Interviewer: The target is a bacterial NIPSNAP domain-containing protein.

Target sequence: MSRSLITHWRGPLKFLLSLPIALSFLASLQATPQGPTDHPYAVAYYYKVKWGHYDEFLRLFKKNHWPLLKAEQEQGRILRVEAYQPTFHGEGRADWHFMTIIVYKNWNAVIDQSGREALLRRLFPDQERFQAEERRRFELLEAHWDIPLTPVPLDR

Starting minibinder: MPEFDTAEEAADYFIEFYRRLRREGRDRPSFDDEYEELYEVFSDVIDRGLFDEFADFFNANATPDERRFLFEFMAYYYG

Here is the predicted structure of the unmutated complex.
Amino acid sequence: MSRSLITHWRGPLKFLLSLPIALSFLASLQATPQGPTDHPYAVAYYYKVKWGHYDEFLRLFKKNHWPLLKAEQEQGRILRVEAYQPTFHGEGRADWHFMTIIVYKNWNAVIDQSGREALLRRLFPDQERFQAEERRRFELLEAHWDIPLTPVPLDR
Amino acid sequence: MPEFDTAEEAADYFIEFYRRLRREGRDRPSFDDEYEELYEVFSDVIDRGLFDEFADFFNANATPDERRFLFEFMAYYYG
């Protein structure tokens, strides 16, 4: 039997990075008459970092992930990137330590992976180090989840 | 790897994959060869420059749960 159960760090050799799947539902978005491809989409990305590892996680995020997001923003695939941490440490109401809000041009931009491999190779010529540091960045997480967000018109 | 001539066939493959999972009482792949198969199909779509056609057919035919399935697949491999 060559079939094995899915583990947290499952991915093909071509793409040695994987993220834990966030439980996100677009079902509430499907009420729009034009479908999800007609407007910008925000996705919230939450990171719960293991005790004592926040500074290392943030350093690796800035080193190995932010350049990709910045390039995608320059390409127009991403309209806006914002990053936050809770103002008060240890507060139980925020079950996360770092989060980003990324606004994509449209839904197709959220799922389109065209050109991503070439861009990563250009941004990070030392692919072995890049992949090892990205594995480390995710090893520092206790949890990670993504939530696509539907805008709610407040004036209609 | 399943072989598809058109982006529509690839989009239908993703949709029918999810529907089969649902008939089996699952809402996501449970085995790495299932993810690898989906990845190979999607990578072929990307490599052949067919993403826009794939997305058009997928968006036209997929339920909200099937769109979530595609997003979660993307997050698994590319997020």

All structures and binding effects here come from computation, not measurement.

The binder's Y78, in helix 4, rests against target Q113 and R116, with a backbone hydrogen bond to R116. Does Y78Q make a better or a worse binder?

Designer: A far worse one, by prediction, with no reliable placement on the target. Glutamine probably cannot replace the broad packing surface of tyrosine. The starting design remains the template, meaning the best so far, on which each candidate is built.

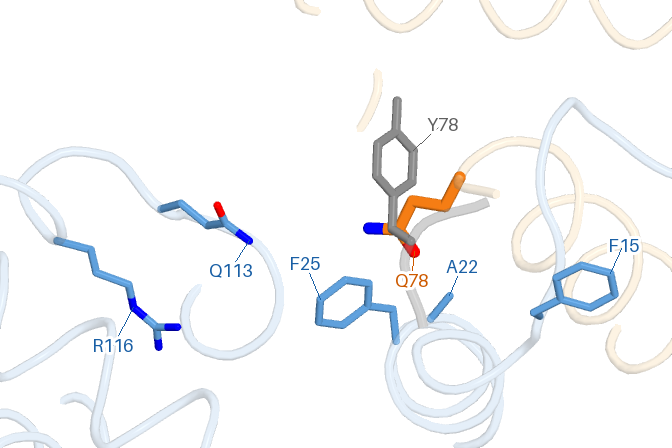
Y78Q, with the old side chain gray, the new one orange, and target residues including Q113 and R116 blue. Dashes in these pictures mark polar contacts in a single prediction; the text follows the consensus of the predictions, so the two can differ.

Interviewer: Binder D33, in helix 2, forms a salt bridge with target R3. Is D33E together with Y78F worth pursuing?

Designer: No, predicted binding is far worse, and no clear pose emerges. Both edits are conservative, but a longer acid could misalign the salt bridge, or the tyrosine hydroxyl could matter. This candidate cannot separate the two.

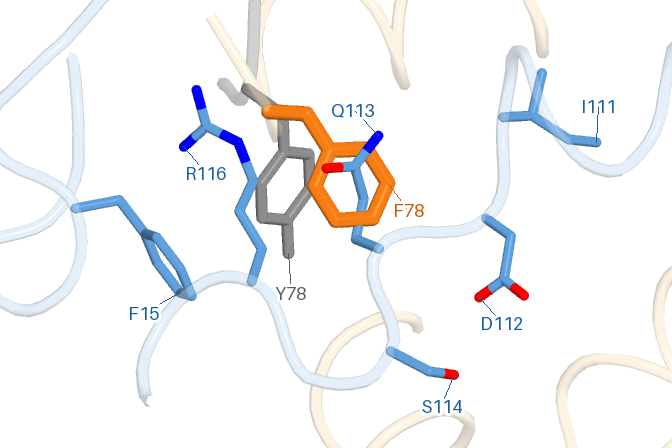
Y78F, overlaid on the template pose, near target Q113, S114 and R116.

Interviewer: In helix 4, binder R67 grazes target P36 and W107, and binder A75 grazes target D146. Which binds more tightly, the template or R67I with A75M?

Designer: The template is predicted to, by a wide margin. The candidate has no dependable pose. Even lightly touching positions may be sensitive to charge or size, though either edit could be responsible.

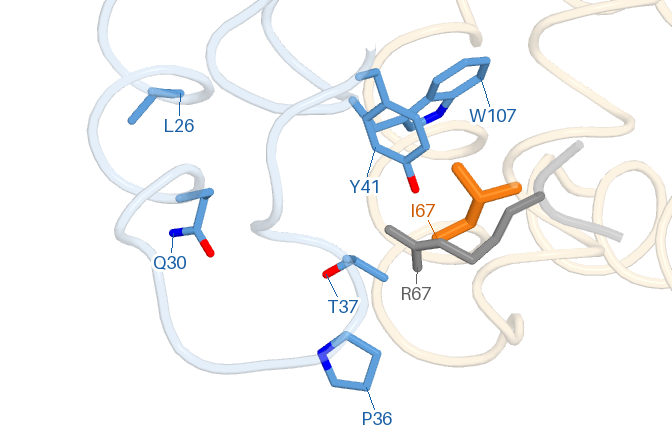
R67I among target residues including P36, T37 and W107.

Interviewer: In helix 2, binder D32 hydrogen-bonds to target S4, and binder F42 lies against target Q113. Should D32N with F42Y be avoided?

Designer: No, the pair greatly boosts predicted binding and becomes the template. Y42 keeps the packing and adds hydrogen bonds to the backbone of target I111 and Q113, while N32 makes no lasting contact. The pose shifts, so binder M74 leaves target Q113, and binder D52 no longer sits near the like-charged target D112. Anchoring through the new hydroxyl is a plausible explanation, as is reduced repulsion, but neither edit is tested alone.

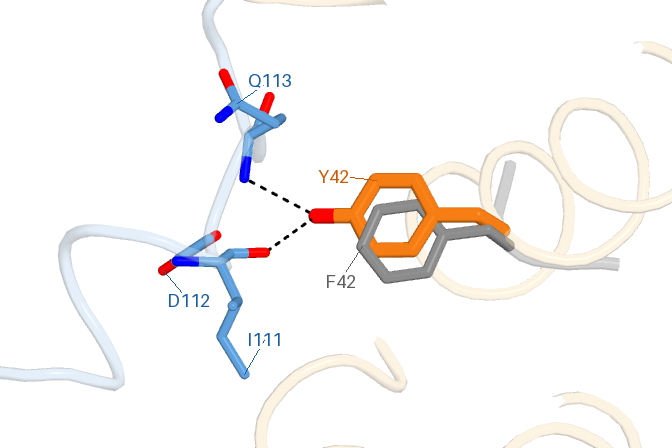
F42Y beside target I111, D112 and Q113.

Interviewer: Binder F71, in helix 4, nestles among target V43, W107, V110, D146 and P148, while binder Y78 still meets target Q113 and R116. Does F71V with Y78D improve or worsen binding?

Designer: It worsens predicted binding sharply, leaving no convincing pose. Valine may underfill that largely hydrophobic patch, and aspartate gives up another aromatic surface. I can't divide the loss between them.

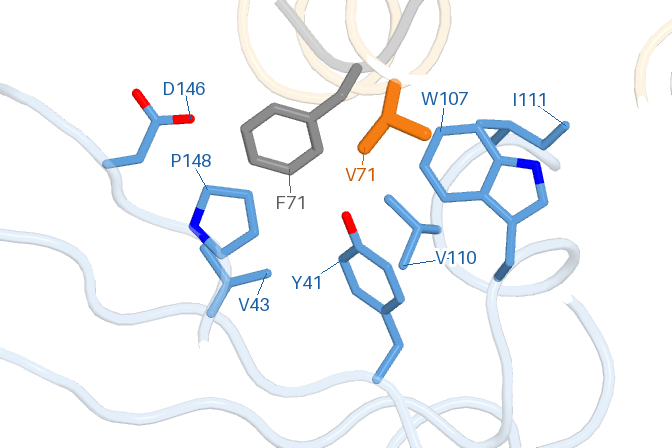
F71V, overlaid on the template pose, with target V43, W107, V110 and P148.

Interviewer: In this template, binder R67 leans on target W107. Is the binder better or worse with R67A?

Designer: Much worse in the prediction, with no settled placement. Arginine can lay its long, positively charged side chain across a tryptophan ring, and alanine is presumably too short to offer anything similar.

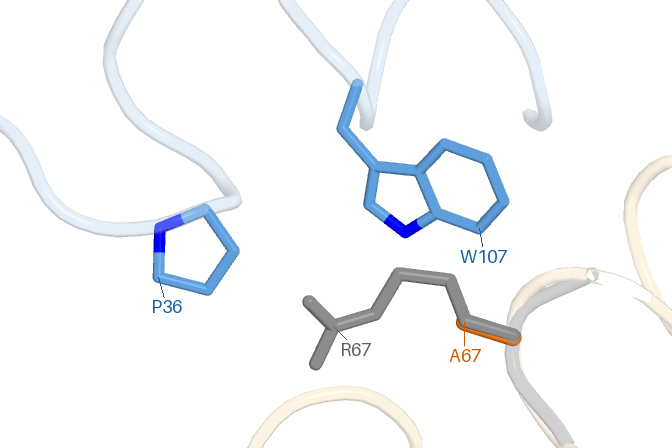
R67A, overlaid on the template pose, near target P36 and W107.

Interviewer: Binder Y42 holds the backbone of target I111 and Q113, and binder F51, in helix 3, touches target I111 and D112. Is Y42E with F51L worth taking further?

Designer: No, it is expected to bind far worse, and its pose is uncertain. Two rings disappear together. Glutamate also brings negative charge toward target D112, which may add to the cost.

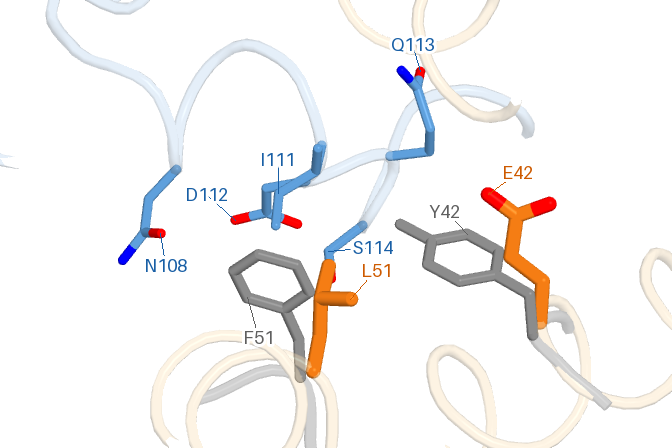
Y42E and F51L, overlaid on the template pose, with target I111, D112 and Q113.

Interviewer: The binder ends in a loop residue, G79, which just brushes target F138. Which binds more tightly, G79R or the template?

Designer: The template, by a large predicted margin. In a shifted pose, the arginine lies against target Y45 and L69, hydrogen-bonds to target Y104, forms a salt bridge with target E72, and has backbone hydrogen bonds to target Y47 and H144. However, it also approaches the positive target R116, and binder R67 trades target W107 for G35. That repulsion and displacement may outweigh the added contacts.

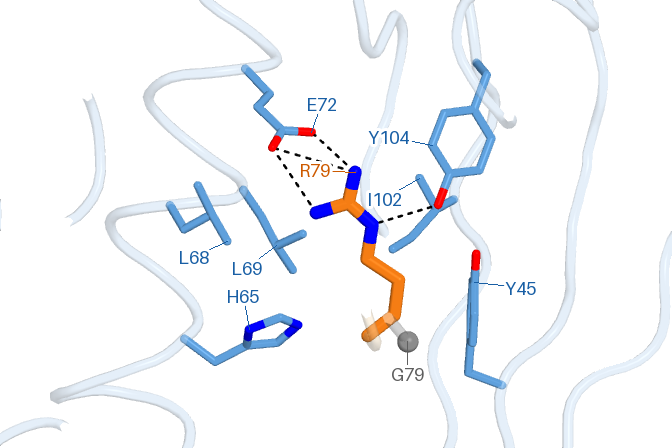
G79R, with the template overlaid on the new pose, near target Y45, L69, E72 and Y104.

Interviewer: Back at binder R67 and its contact with target W107, should R67F be avoided?

Designer: Yes, computed binding drops steeply, and no trustworthy pose appears. Since neither a small side chain nor an aromatic one substitutes, I infer that arginine's charge or flexible reach matters. The earlier candidate containing isoleucine fits that reading.

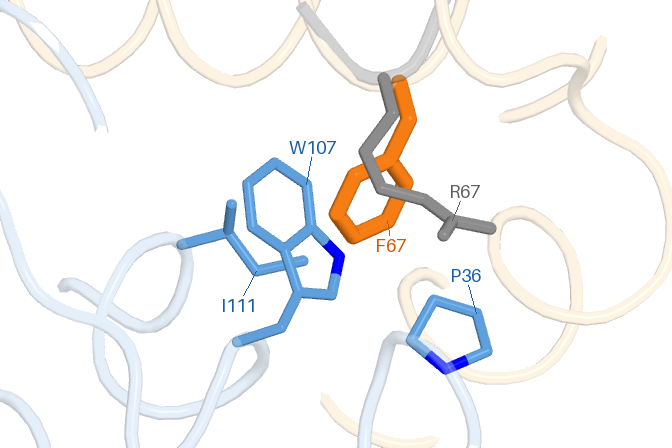
R67F, overlaid on the template pose, with target P36, W107 and I111.

Interviewer: Binder A75 only just reaches target D146, on a strand. Does A75S improve or worsen binding?

Designer: It improves predicted binding, so it joins D32N and F42Y in the template. The pose adjusts, and S75 both packs against and hydrogen-bonds to target D146. A small hydroxyl donor seems well suited to that carboxylate, offering something neither alanine nor methionine can.

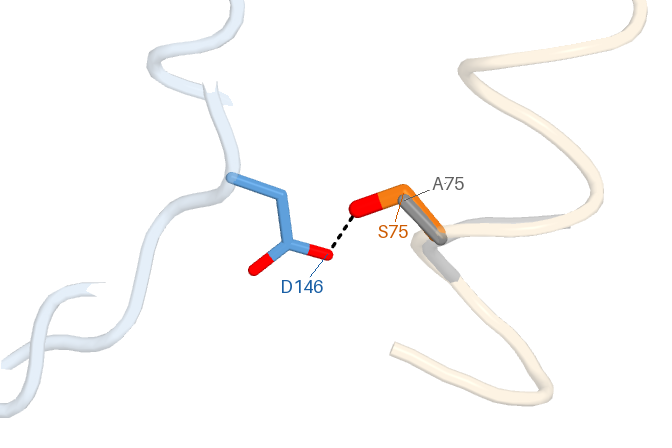
A75S, with the previous template overlaid on the new pose, beside target D146.

Interviewer: Binder E36 in helix 2 and binder E72 in helix 4 have no consistent target contact. Do E36F and E72V together make a better or a worse binder?

Designer: A far worse one, as modelled, without a credible pose. The contacts don't explain it. Swapping two charges for hydrophobic groups might disturb the binder itself, but that is speculation.

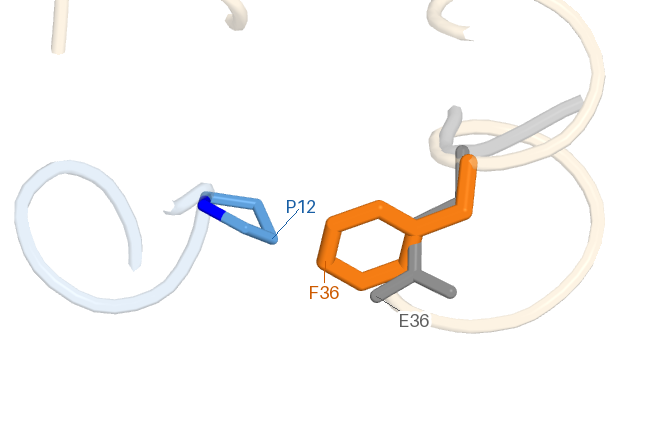
E36F, overlaid on the template pose, near target P12.

Interviewer: Binder L70, in helix 4, presses against target W107 and I111. Is L70S worth pursuing?

Designer: No, predicted binding is much weaker, and the binder cannot be placed with confidence. Serine is small and polar, so it probably leaves those hydrophobic target side chains poorly covered.

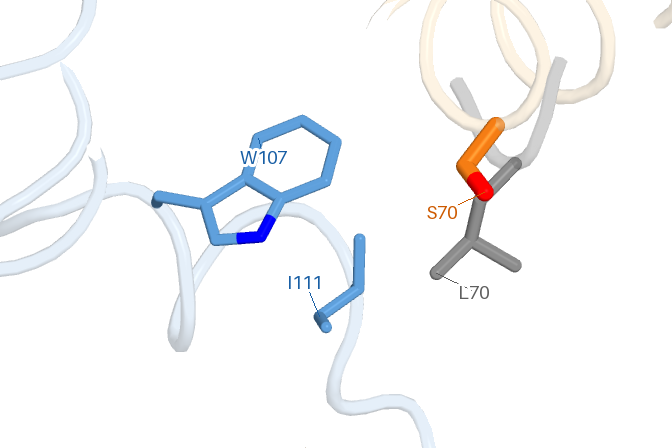
L70S, overlaid on the template pose, with target W107 and I111.

Interviewer: On the same helix, binder R68 skims target A27, and binder M74 contacts target I111. Between the template and R68H with M74L, which binds more tightly?

Designer: The template is predicted to, by far. H68 picks up target P148, and L74 still meets target I111. The pose moves, giving binder Y78 a backbone hydrogen bond to target R116 but bringing binder E72 near target D146. Repulsion between those acids may contribute, though I can't assign it to either edit.

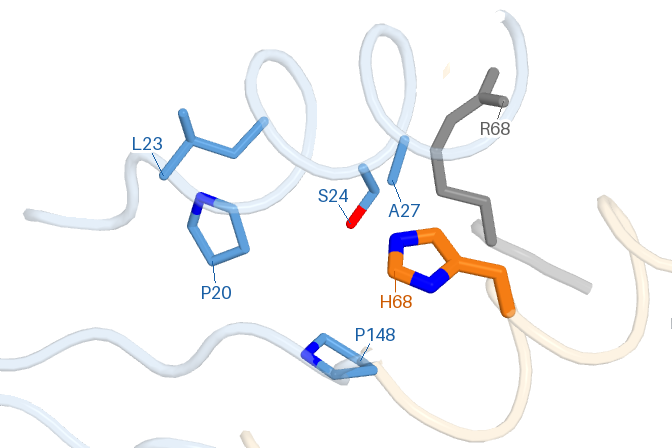
R68H with target residues including A27 and P148.

Interviewer: Binder D44, in helix 2, makes glancing contact with target T7. Should D44T be avoided?

Designer: Not necessarily; it is predicted to be about neutral, and the template stays. T44 has no steady partner, and a shift in pose returns binder D52 to the vicinity of the like-charged target D112. Position 44 probably contributes little to the interface.

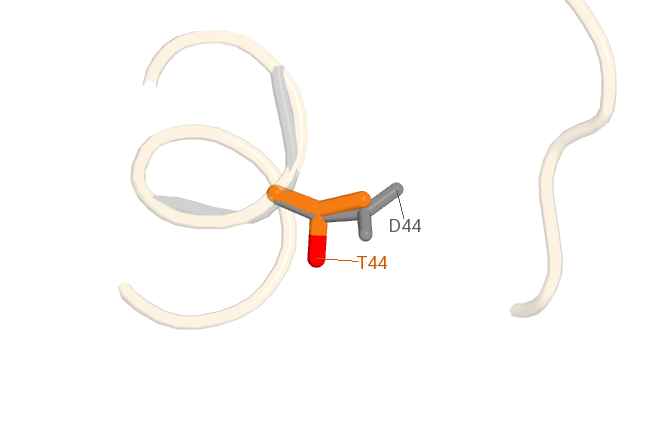
D44T, with the template overlaid on the new pose and no target residue close enough to draw.

Interviewer: Binder Y78 sits against target Q113 and R116, while binder G79 now lightly touches target Y45, F138, H144 and D146. Does Y78M with G79R help or harm binding?

Designer: It harms predicted binding greatly. The pose shifts, and M78 meets target F138 instead. R79 makes much the same contacts as before, adding target I102, but lies near both R77 and R116 of the target. Charge repulsion and loss of the tyrosine's packing may both count.

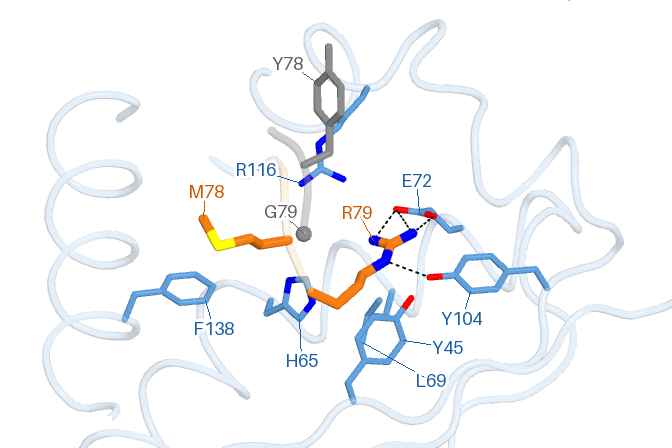
G79R and Y78M, with the template overlaid on the new pose, near target Y45, E72, R116 and F138.

Interviewer: Binder N59, in helix 3, hydrogen-bonds to target W107 and N108. Is the binder better or worse with N59H plus Y78N, which replaces the ring beside target Q113 and R116?

Designer: Far worse, the prediction says, with no well-defined pose. Histidine may not fit asparagine's hydrogen-bond geometry. But every candidate lacking Y78 fares poorly, so this says little about N59H alone.

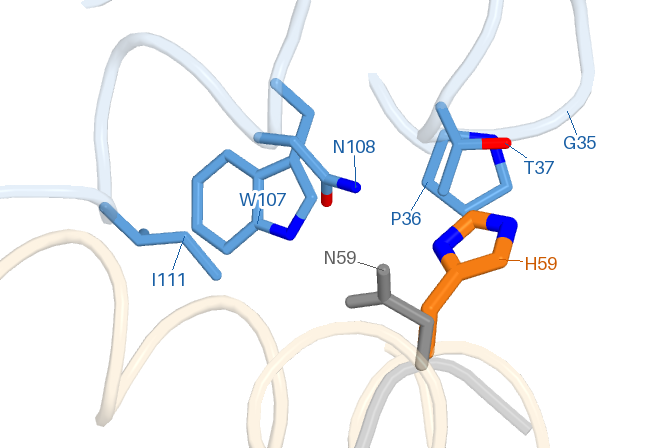
N59H, overlaid on the template pose, near target T37, W107 and N108.

Interviewer: Binder Y76, in helix 4, has only a faint contact with target F15. Is Y76D worth following up?

Designer: No, it is computed to bind far worse, even though D76 forms a salt bridge with target R10 in a shifted pose. The contacts don't account for the loss. Aspartate is a poor helix former, so it might unsettle the helix that carries much of the interface.

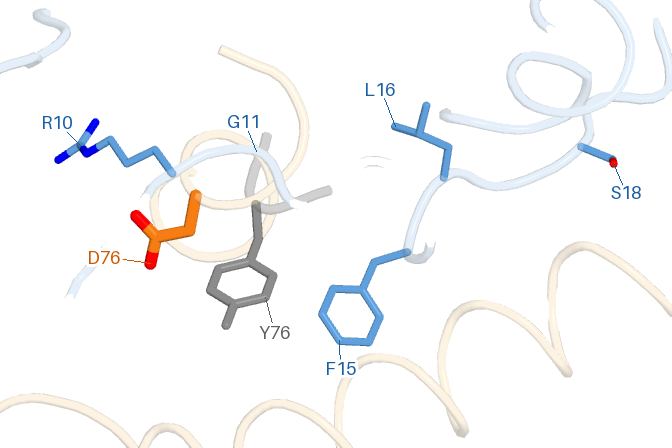
Y76D among target residues including R10 and F15.

Interviewer: Binder S43, in helix 2, has no regular target partner. Which binds more tightly, the template or S43Y with Y76L, again replacing the tyrosine near target F15?

Designer: The template, by a wide predicted gap, and the candidate's pose is unresolved. Again the contacts offer little explanation. Leucine suits helices, so the tyrosine itself may matter, or the added bulk at position 43 may interfere.

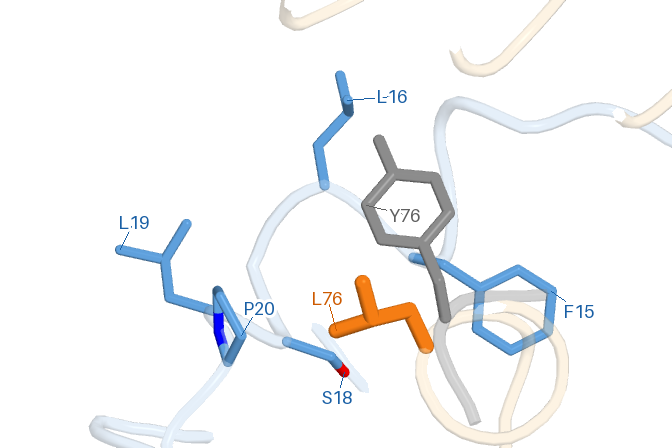
Y76L, overlaid on the template pose, near target F15, L16 and L19.

Interviewer: Which design ranks best overall?

Designer: The one carrying D32N, F42Y and A75S. It is predicted to bind far better than the start, and its interface is modelled with confidence.

Final sequence: MPEFDTAEEAADYFIEFYRRLRREGRDRPSFNDEYEELYEVYSDVIDRGLFDEFADFFNANATPDERRFLFEFMSYYYG

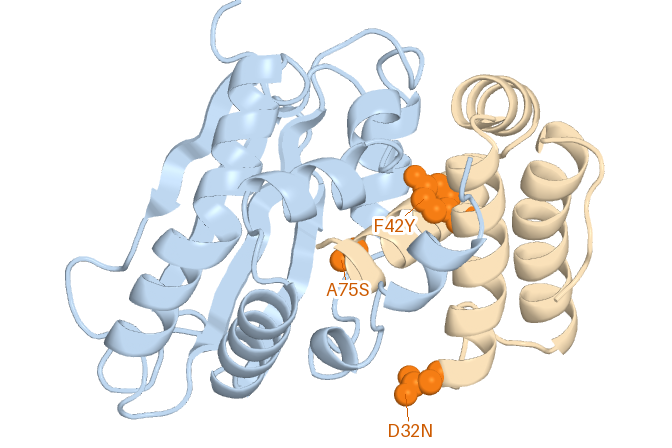
The whole final complex, with the target pale blue, the binder pale orange, and side chains that differ from the start as orange spheres.

Interviewer: What does this target want from a binder?

Designer: The predictions favor substantial hydrophobic side chains over the target patch around W107, V110 and I111, supplied by binder F51, L70, F71 and M74. They also favor arginine at binder position 67 against target W107, and tyrosine at 78 against target Q113 and R116. Binder Y39, I46 and Y77 add packing, though no candidate tests them.

Around that core, they favor neutral hydrogen-bonding groups: binder Y42 to the backbone of target I111 and Q113, binder S75 to target D146, and binder N59 to target W107 and N108. Single edits support the choices at 67, 70, 75 and 78, while the evidence at 42, 51, 59, 71 and 74 comes from pairs.

The predictions disfavor shrinking the core side chains, replacing binder Y76 despite its light contact, and putting arginine at the binder's end, near target R116. They favor preserving the existing packing over gaining a salt bridge that comes with a displaced binder or like charges side by side.